Student: The target is the acyl carrier protein from Nocardioides sp.: MTDLTVKERIRAILADHAKLGTDATALSDTDDLYSAGMTSHASVTVMLACEDEWDIEFPQQMLKKSTFSSVGAIAEALAELEITDESVAS

The starting design is a minibinder of 94 residues: SFEDIEERRRELRKTAAHLLMVAYWGLVEMGKPEDEEAMRRLLYYKEKLKAAPIEDVEEVVREVIELVEEILRKNDFDGELRRLPERMLDRLKN

Where do they meet?

Tutor: Binder helix 1 lays H18, M21, Y24 and W25 over a largely hydrophobic patch that includes the target's V44, M47, L48 and L63, while binder E29 pairs with target K65. From helix 2, L43 reaches the target's Q60 and L63, and K46 pairs with target E51. From helix 4, L84 rests against target H41. All the structures and binding effects we discuss are computed predictions, not measurements.

Student: Does K50R push the binder's affinity up or down?

Tutor: Up, in the prediction. K50, on helix 2, only grazes the target's I56 and E57. Arginine forms a salt bridge with target D55 and a hydrogen bond to the backbone of I56, so its longer reach and extra donors probably suit this acidic edge. K50R enters the parent sequence, the best design so far, on which each new variant is built.

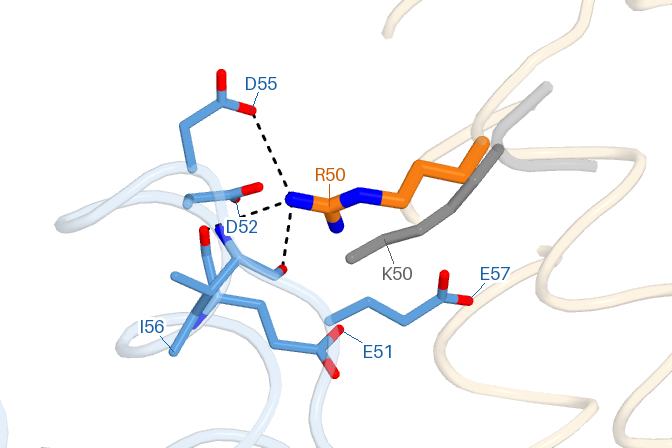
K50R, with the old side chain gray, the new one orange, and target residues including D55, I56 and E57 blue. The close-ups each come from a single predicted structure, whose polar contacts are dashed; a bond that most other predictions lack is treated as absent in the text.

Student: After W25F, does the binder attach better than before?

Tutor: Yes, it is predicted to attach better. On helix 1, tryptophan lies against the target's V44, L63, K64, K65 and F68, and phenylalanine keeps V44, L63 and K64. Binder R50 gains contact with target E57, while binder E29 loses its salt bridge to target K65. The smaller ring may fit more comfortably, though the contacts alone don't explain the gain. W25F is kept.

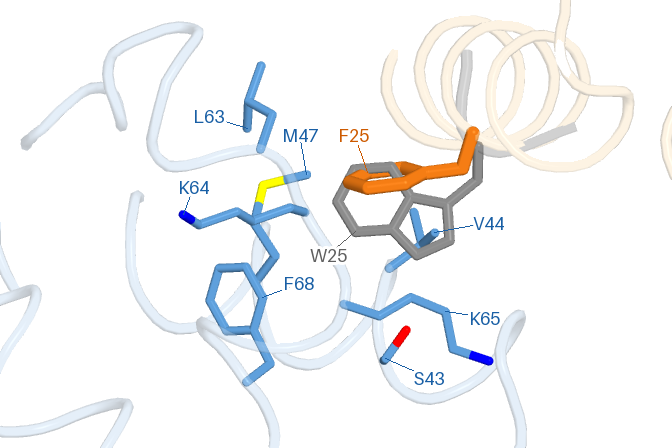
W25F among target residues including V44, L63, K64, K65 and F68.

Student: Does the R50V variant bind more tightly than the parent sequence?

Tutor: No, less tightly, as modelled. Short, uncharged valine gives up arginine's salt bridges to target D55 and E57 and its backbone hydrogen bond. The binder shifts, gaining some helix 1 contacts but separating its M21 from target M47 and its K46 from target E51. R50 seems to help hold the binder in place, and it stays.

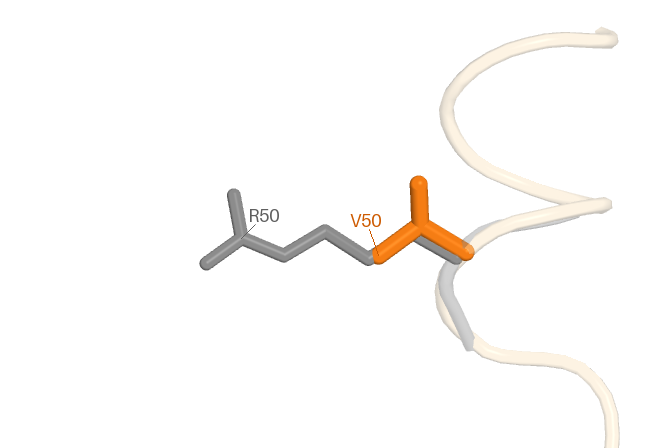
R50V, with the old binder superimposed on the new pose.

Student: Which way does K46F move affinity?

Tutor: Far down, by prediction. K46 on helix 2 forms a salt bridge with target E51, which phenylalanine cannot do. That loss is a plausible cause, but the variant cannot be placed reliably on the target, so its contacts are unknown. K46 stays.

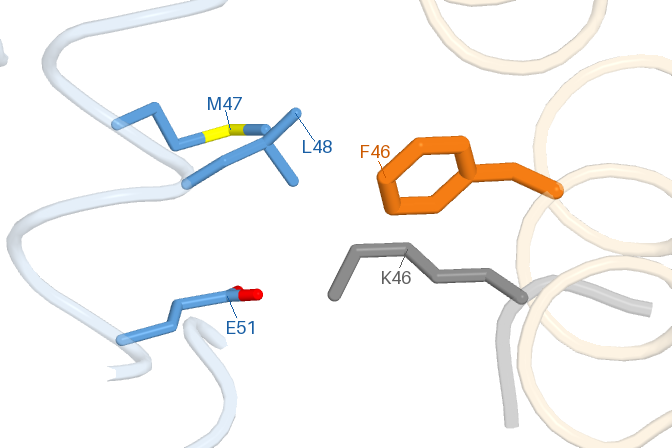
K46F with the target's M47, L48 and E51.

Student: Does A17Y make the binder attach better?

Tutor: No, it is expected to attach less well. Alanine on helix 1 just brushes target L48. Tyrosine packs against it and hydrogen-bonds to target E51, while binder R50 loses its packing against target E57. The bulky ring may disturb the neighbouring charge pairs despite adding contacts. It is dropped.

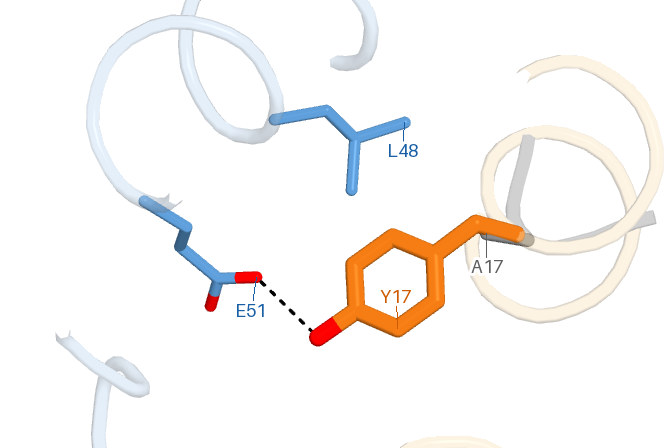
A17Y beside the target's L48 and E51.

Student: Is binding tighter with L84F?

Tutor: No, predicted binding is about as tight. Both side chains lean from helix 4 onto target H41, and the aromatic ring apparently adds nothing. The parent sequence keeps leucine.

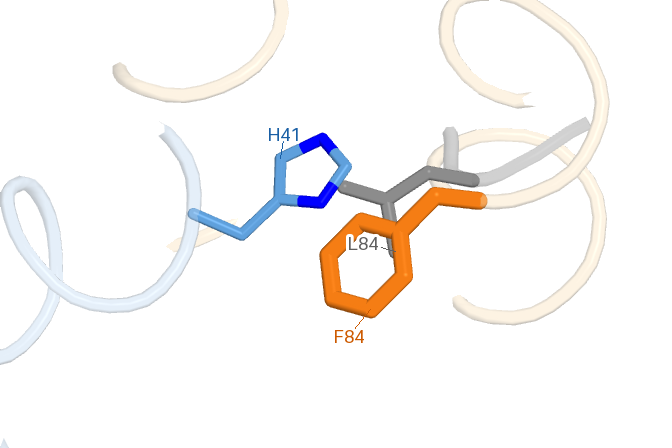
L84F next to the target's H41.

Student: Do Y24L, F25V and R50M together raise or lower affinity?

Tutor: They lower predicted affinity sharply. In the parent sequence, Y24 hydrogen-bonds to target Q60 and lies against L63, F25 covers the hydrophobic patch, and R50 holds the acidic edge. The variant has no dependable bound arrangement. Removing both rings and a charge probably costs too much, but no single mutation can be blamed. None is kept.

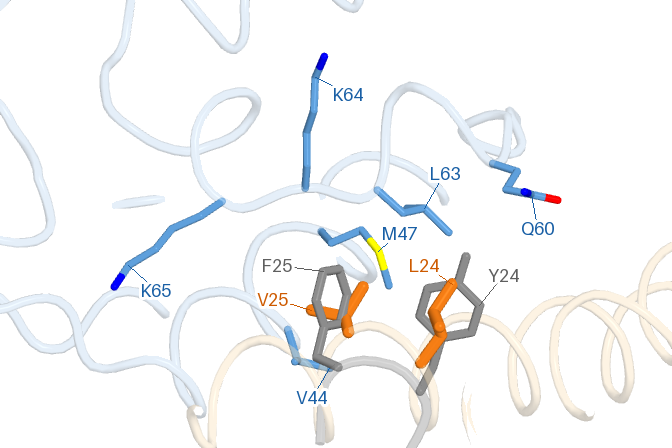
F25V and Y24L with target residues including V44, Q60 and L63.

Student: With Y24W, F25E and L43M, does the binder attach better?

Tutor: No, far less well, the prediction says. The original residues contact the target's V44, Q60, L63 and K64, and where their replacements would sit is uncertain. A charged glutamate facing the hydrophobic patch is a reasonable suspect, though its effect isn't isolated. All are discarded.

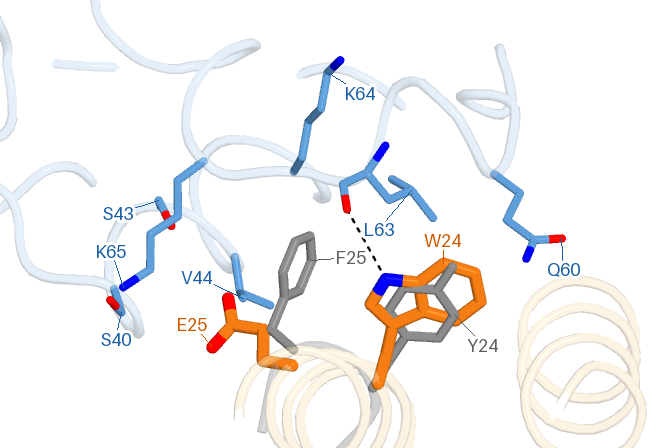
F25E and Y24W with target residues including V44, Q60, L63 and K64.

Student: Does the F25Y variant bind more tightly than the parent sequence?

Tutor: No, it is modelled as binding far less tightly. Tyrosine still meets target V44 and L63 but loses K64. Binder E29 regains its salt bridge to target K65 and binder K46 touches target M47, so the contacts hardly explain so large a drop. Perhaps the hydroxyl is costly to bury here. F25 stays.

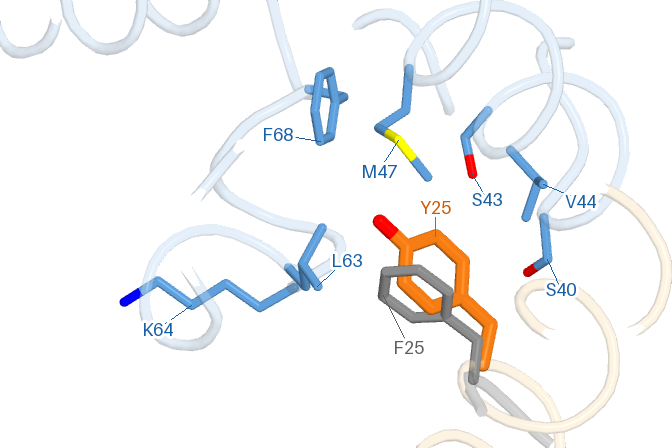
F25Y among target residues including S43, V44, L63 and K64.

Student: Do M21W, K46F and L84S send affinity up or down?

Tutor: Steeply down, as computed. They replace a methionine resting on target M47 and L63, the lysine paired with target E51, and the leucine against target H41. No trustworthy pose emerges. K46F is very damaging by itself, so this says little about the other mutations. The parent sequence is unchanged.

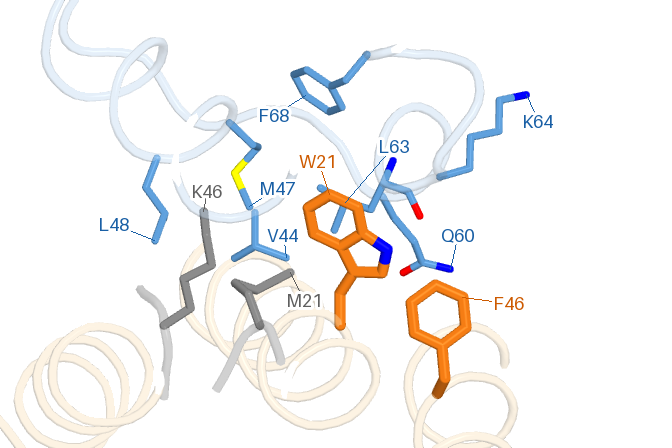
M21W and K46F with target residues including V44, M47, L48 and L63.

Student: After F25W, R50M and L84F, is attachment better?

Tutor: No, it is predicted to be poorer. Tryptophan adds a hydrogen bond to target S43 and contacts with K65 and F68, and F84 still meets target H41. Methionine, however, loses arginine's hold on target D55, I56 and E57. This agrees with the earlier preferences for F25 and R50, which both remain, as does L84.

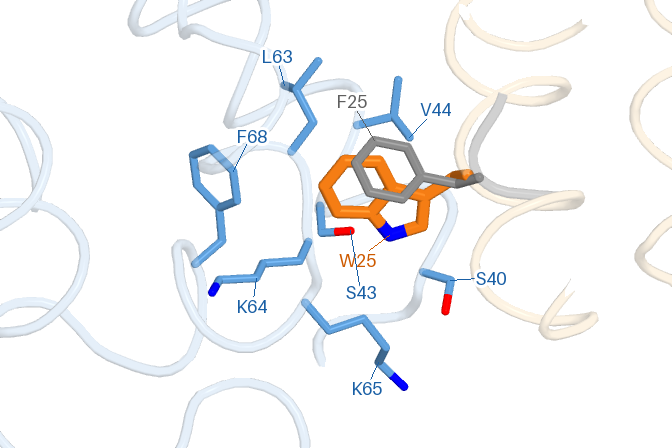
F25W among target residues including S43, V44, L63, K65 and F68.

Student: Does the L43Q variant bind more tightly?

Tutor: No, less tightly in the prediction. Leucine on helix 2 sits against target Q60, whereas glutamine finds no lasting partner and the binder adopts a different pose. A nonpolar side chain here may help seat the helix. L43 is retained.

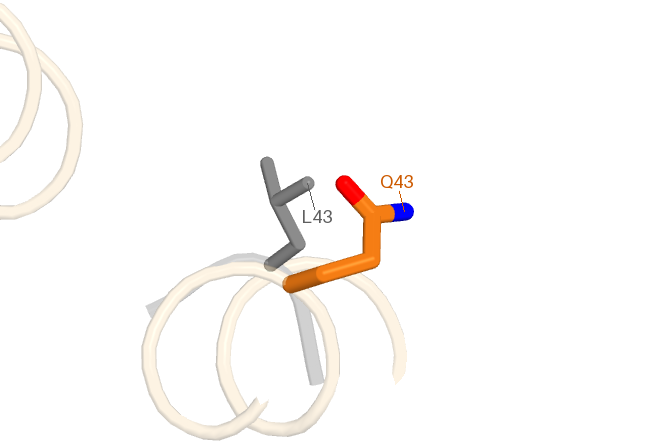
L43Q, with the old binder overlaid on the new pose.

Student: Does H18E push affinity up or down?

Tutor: Up, as modelled. Histidine on helix 1 contacts the target's V44, T45 and L48 and hydrogen-bonds to T45. Glutamate keeps L48 and hydrogen-bonds to target H41 instead. A carboxylate is a good acceptor for histidine, which may outweigh the lost packing. H18E joins the parent sequence.

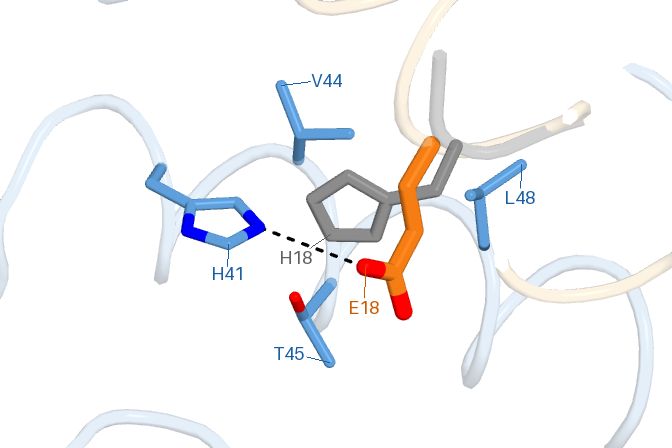
H18E with the target's H41, V44, T45 and L48.

Student: Does the binder attach better after A17L, V22L and L84V?

Tutor: Yes, better attachment is predicted. On helix 1, V22 only skims target H41 and V44, while the longer leucine settles against both and against S40. Binder position 17 still just brushes target L48, and 84 still meets target H41. Elsewhere, binder F25 gains target K65 and F68, binder M88 reaches target H41, and binder R50 releases target D55 and I56. L22 may fill a gap, but no variant separates its contribution. All three mutations are carried forward.

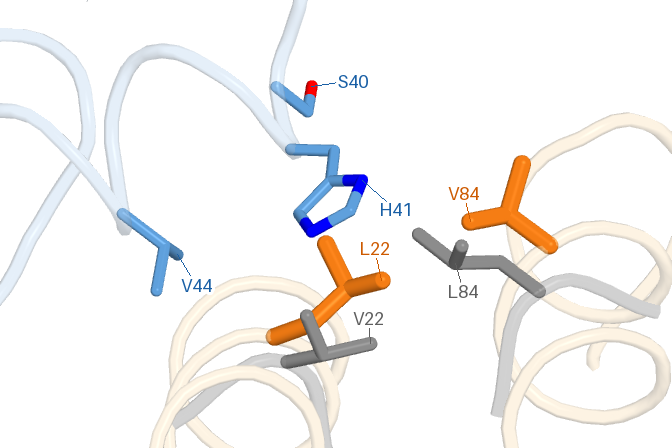
V22L and L84V with the target's S40, H41 and V44.

Student: Does the V28I variant bind more tightly than that parent sequence?

Tutor: No, it is expected to bind less tightly. Valine on helix 1 lightly touches target L63 and K64, and isoleucine only L63. Binder E18 and R50 gain contacts, but L22 loses target S40, and F25 loses target K65 and F68. The extra bulk may unsettle that packing. V28 stays.

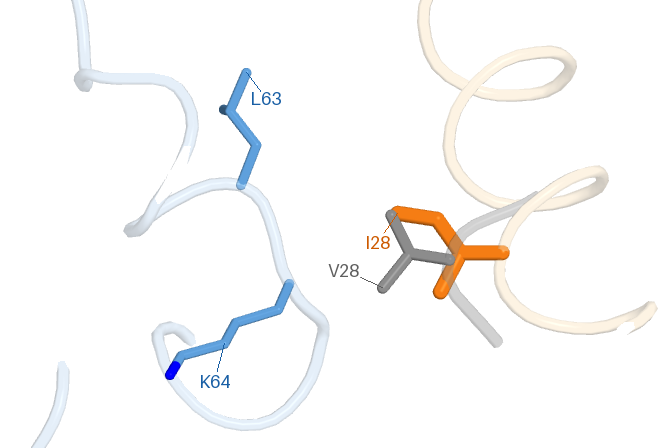
V28I near the target's L63 and K64.

Student: Which way does I65V shift affinity?

Tutor: Neither way, it seems from the prediction. This position on binder helix 3 makes no persistent target contact with either side chain. The mutation is not adopted.

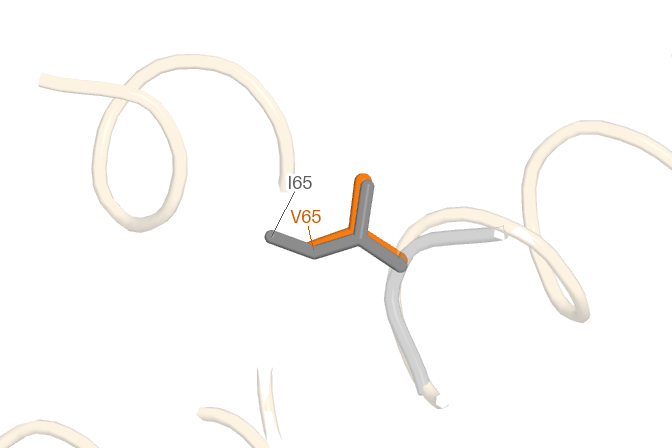
The binder's I65V mutation in close-up.

Student: Does E55G improve attachment?

Tutor: No, modelled attachment is about as before. Binder E55 is also on helix 3, and neither it nor glycine steadily engages the target. The glutamate remains.

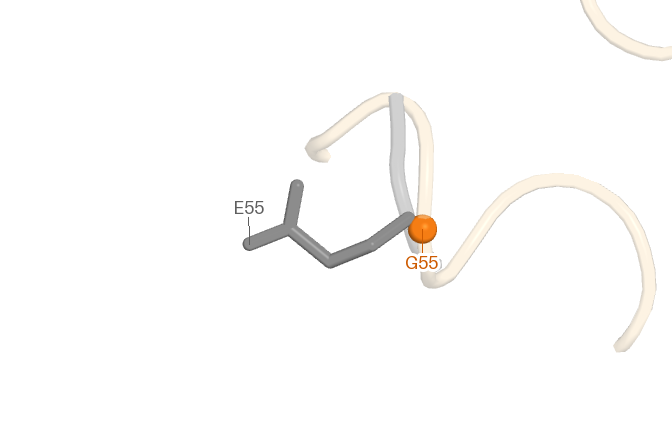
The binder's E55G mutation in close-up.

Student: Does the R87E variant bind more tightly?

Tutor: No, about as tightly, by prediction. Binder F25 picks up target S43, but neither charge at this helix 4 position has a stable target partner, which may be why the reversal is tolerated. R87 stays.

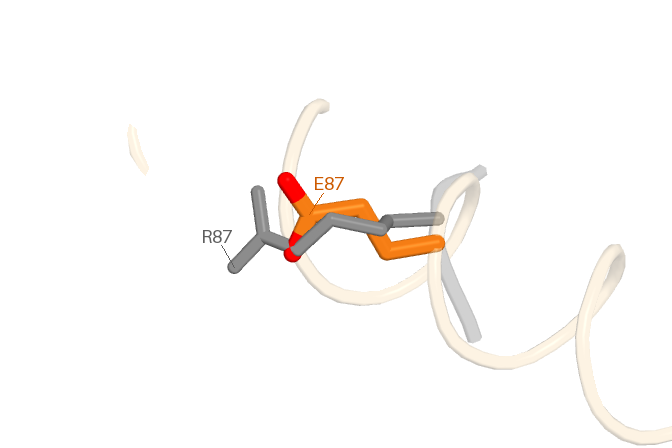
The binder's R87E mutation in close-up.

Student: Which design comes out best overall?

Tutor: The one carrying A17L, H18E, V22L, W25F, K50R and L84V. Its interface is confidently modelled, and it is predicted to bind far better than the starting design: SFEDIEERRRELRKTALELLMLAYFGLVEMGKPEDEEAMRRLLYYKEKLRAAPIEDVEEVVREVIELVEEILRKNDFDGELRRVPERMLDRLKN

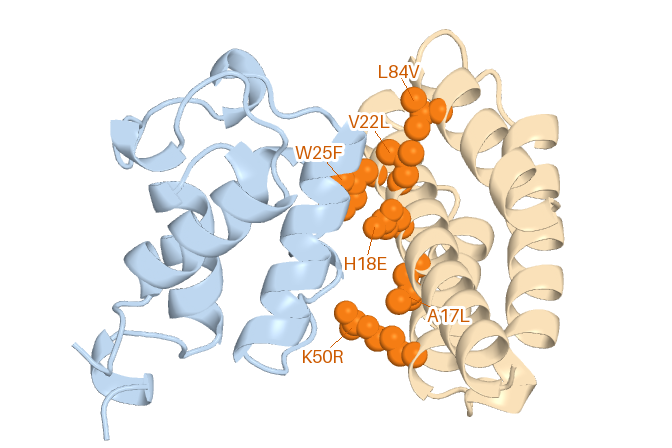
The final complex, with the target pale blue, the binder pale orange, and side chains that differ from the start as orange spheres.

Student: So what does this target want from a binder?

Tutor: The predictions favor a nonpolar centre, with binder M21 and F25 over the target's V44, M47 and L63, and binder Y24 and L43 against target Q60. At position 25, phenylalanine does better than tryptophan and far better than tyrosine. Around target H41, they favor a hydrogen-bond acceptor, E18, alongside the binder's nonpolar L22, V84 and M88. At the edges they favor complementary charges: in the final design, binder E29 pairs with target K65, binder K46 with target E51, and binder R50 with target E51 and D52.

They argue against removing the positive charge at binder position 46 or 50, putting polar glutamine at 43, or adding the bulk of tyrosine at 17 or isoleucine at 28.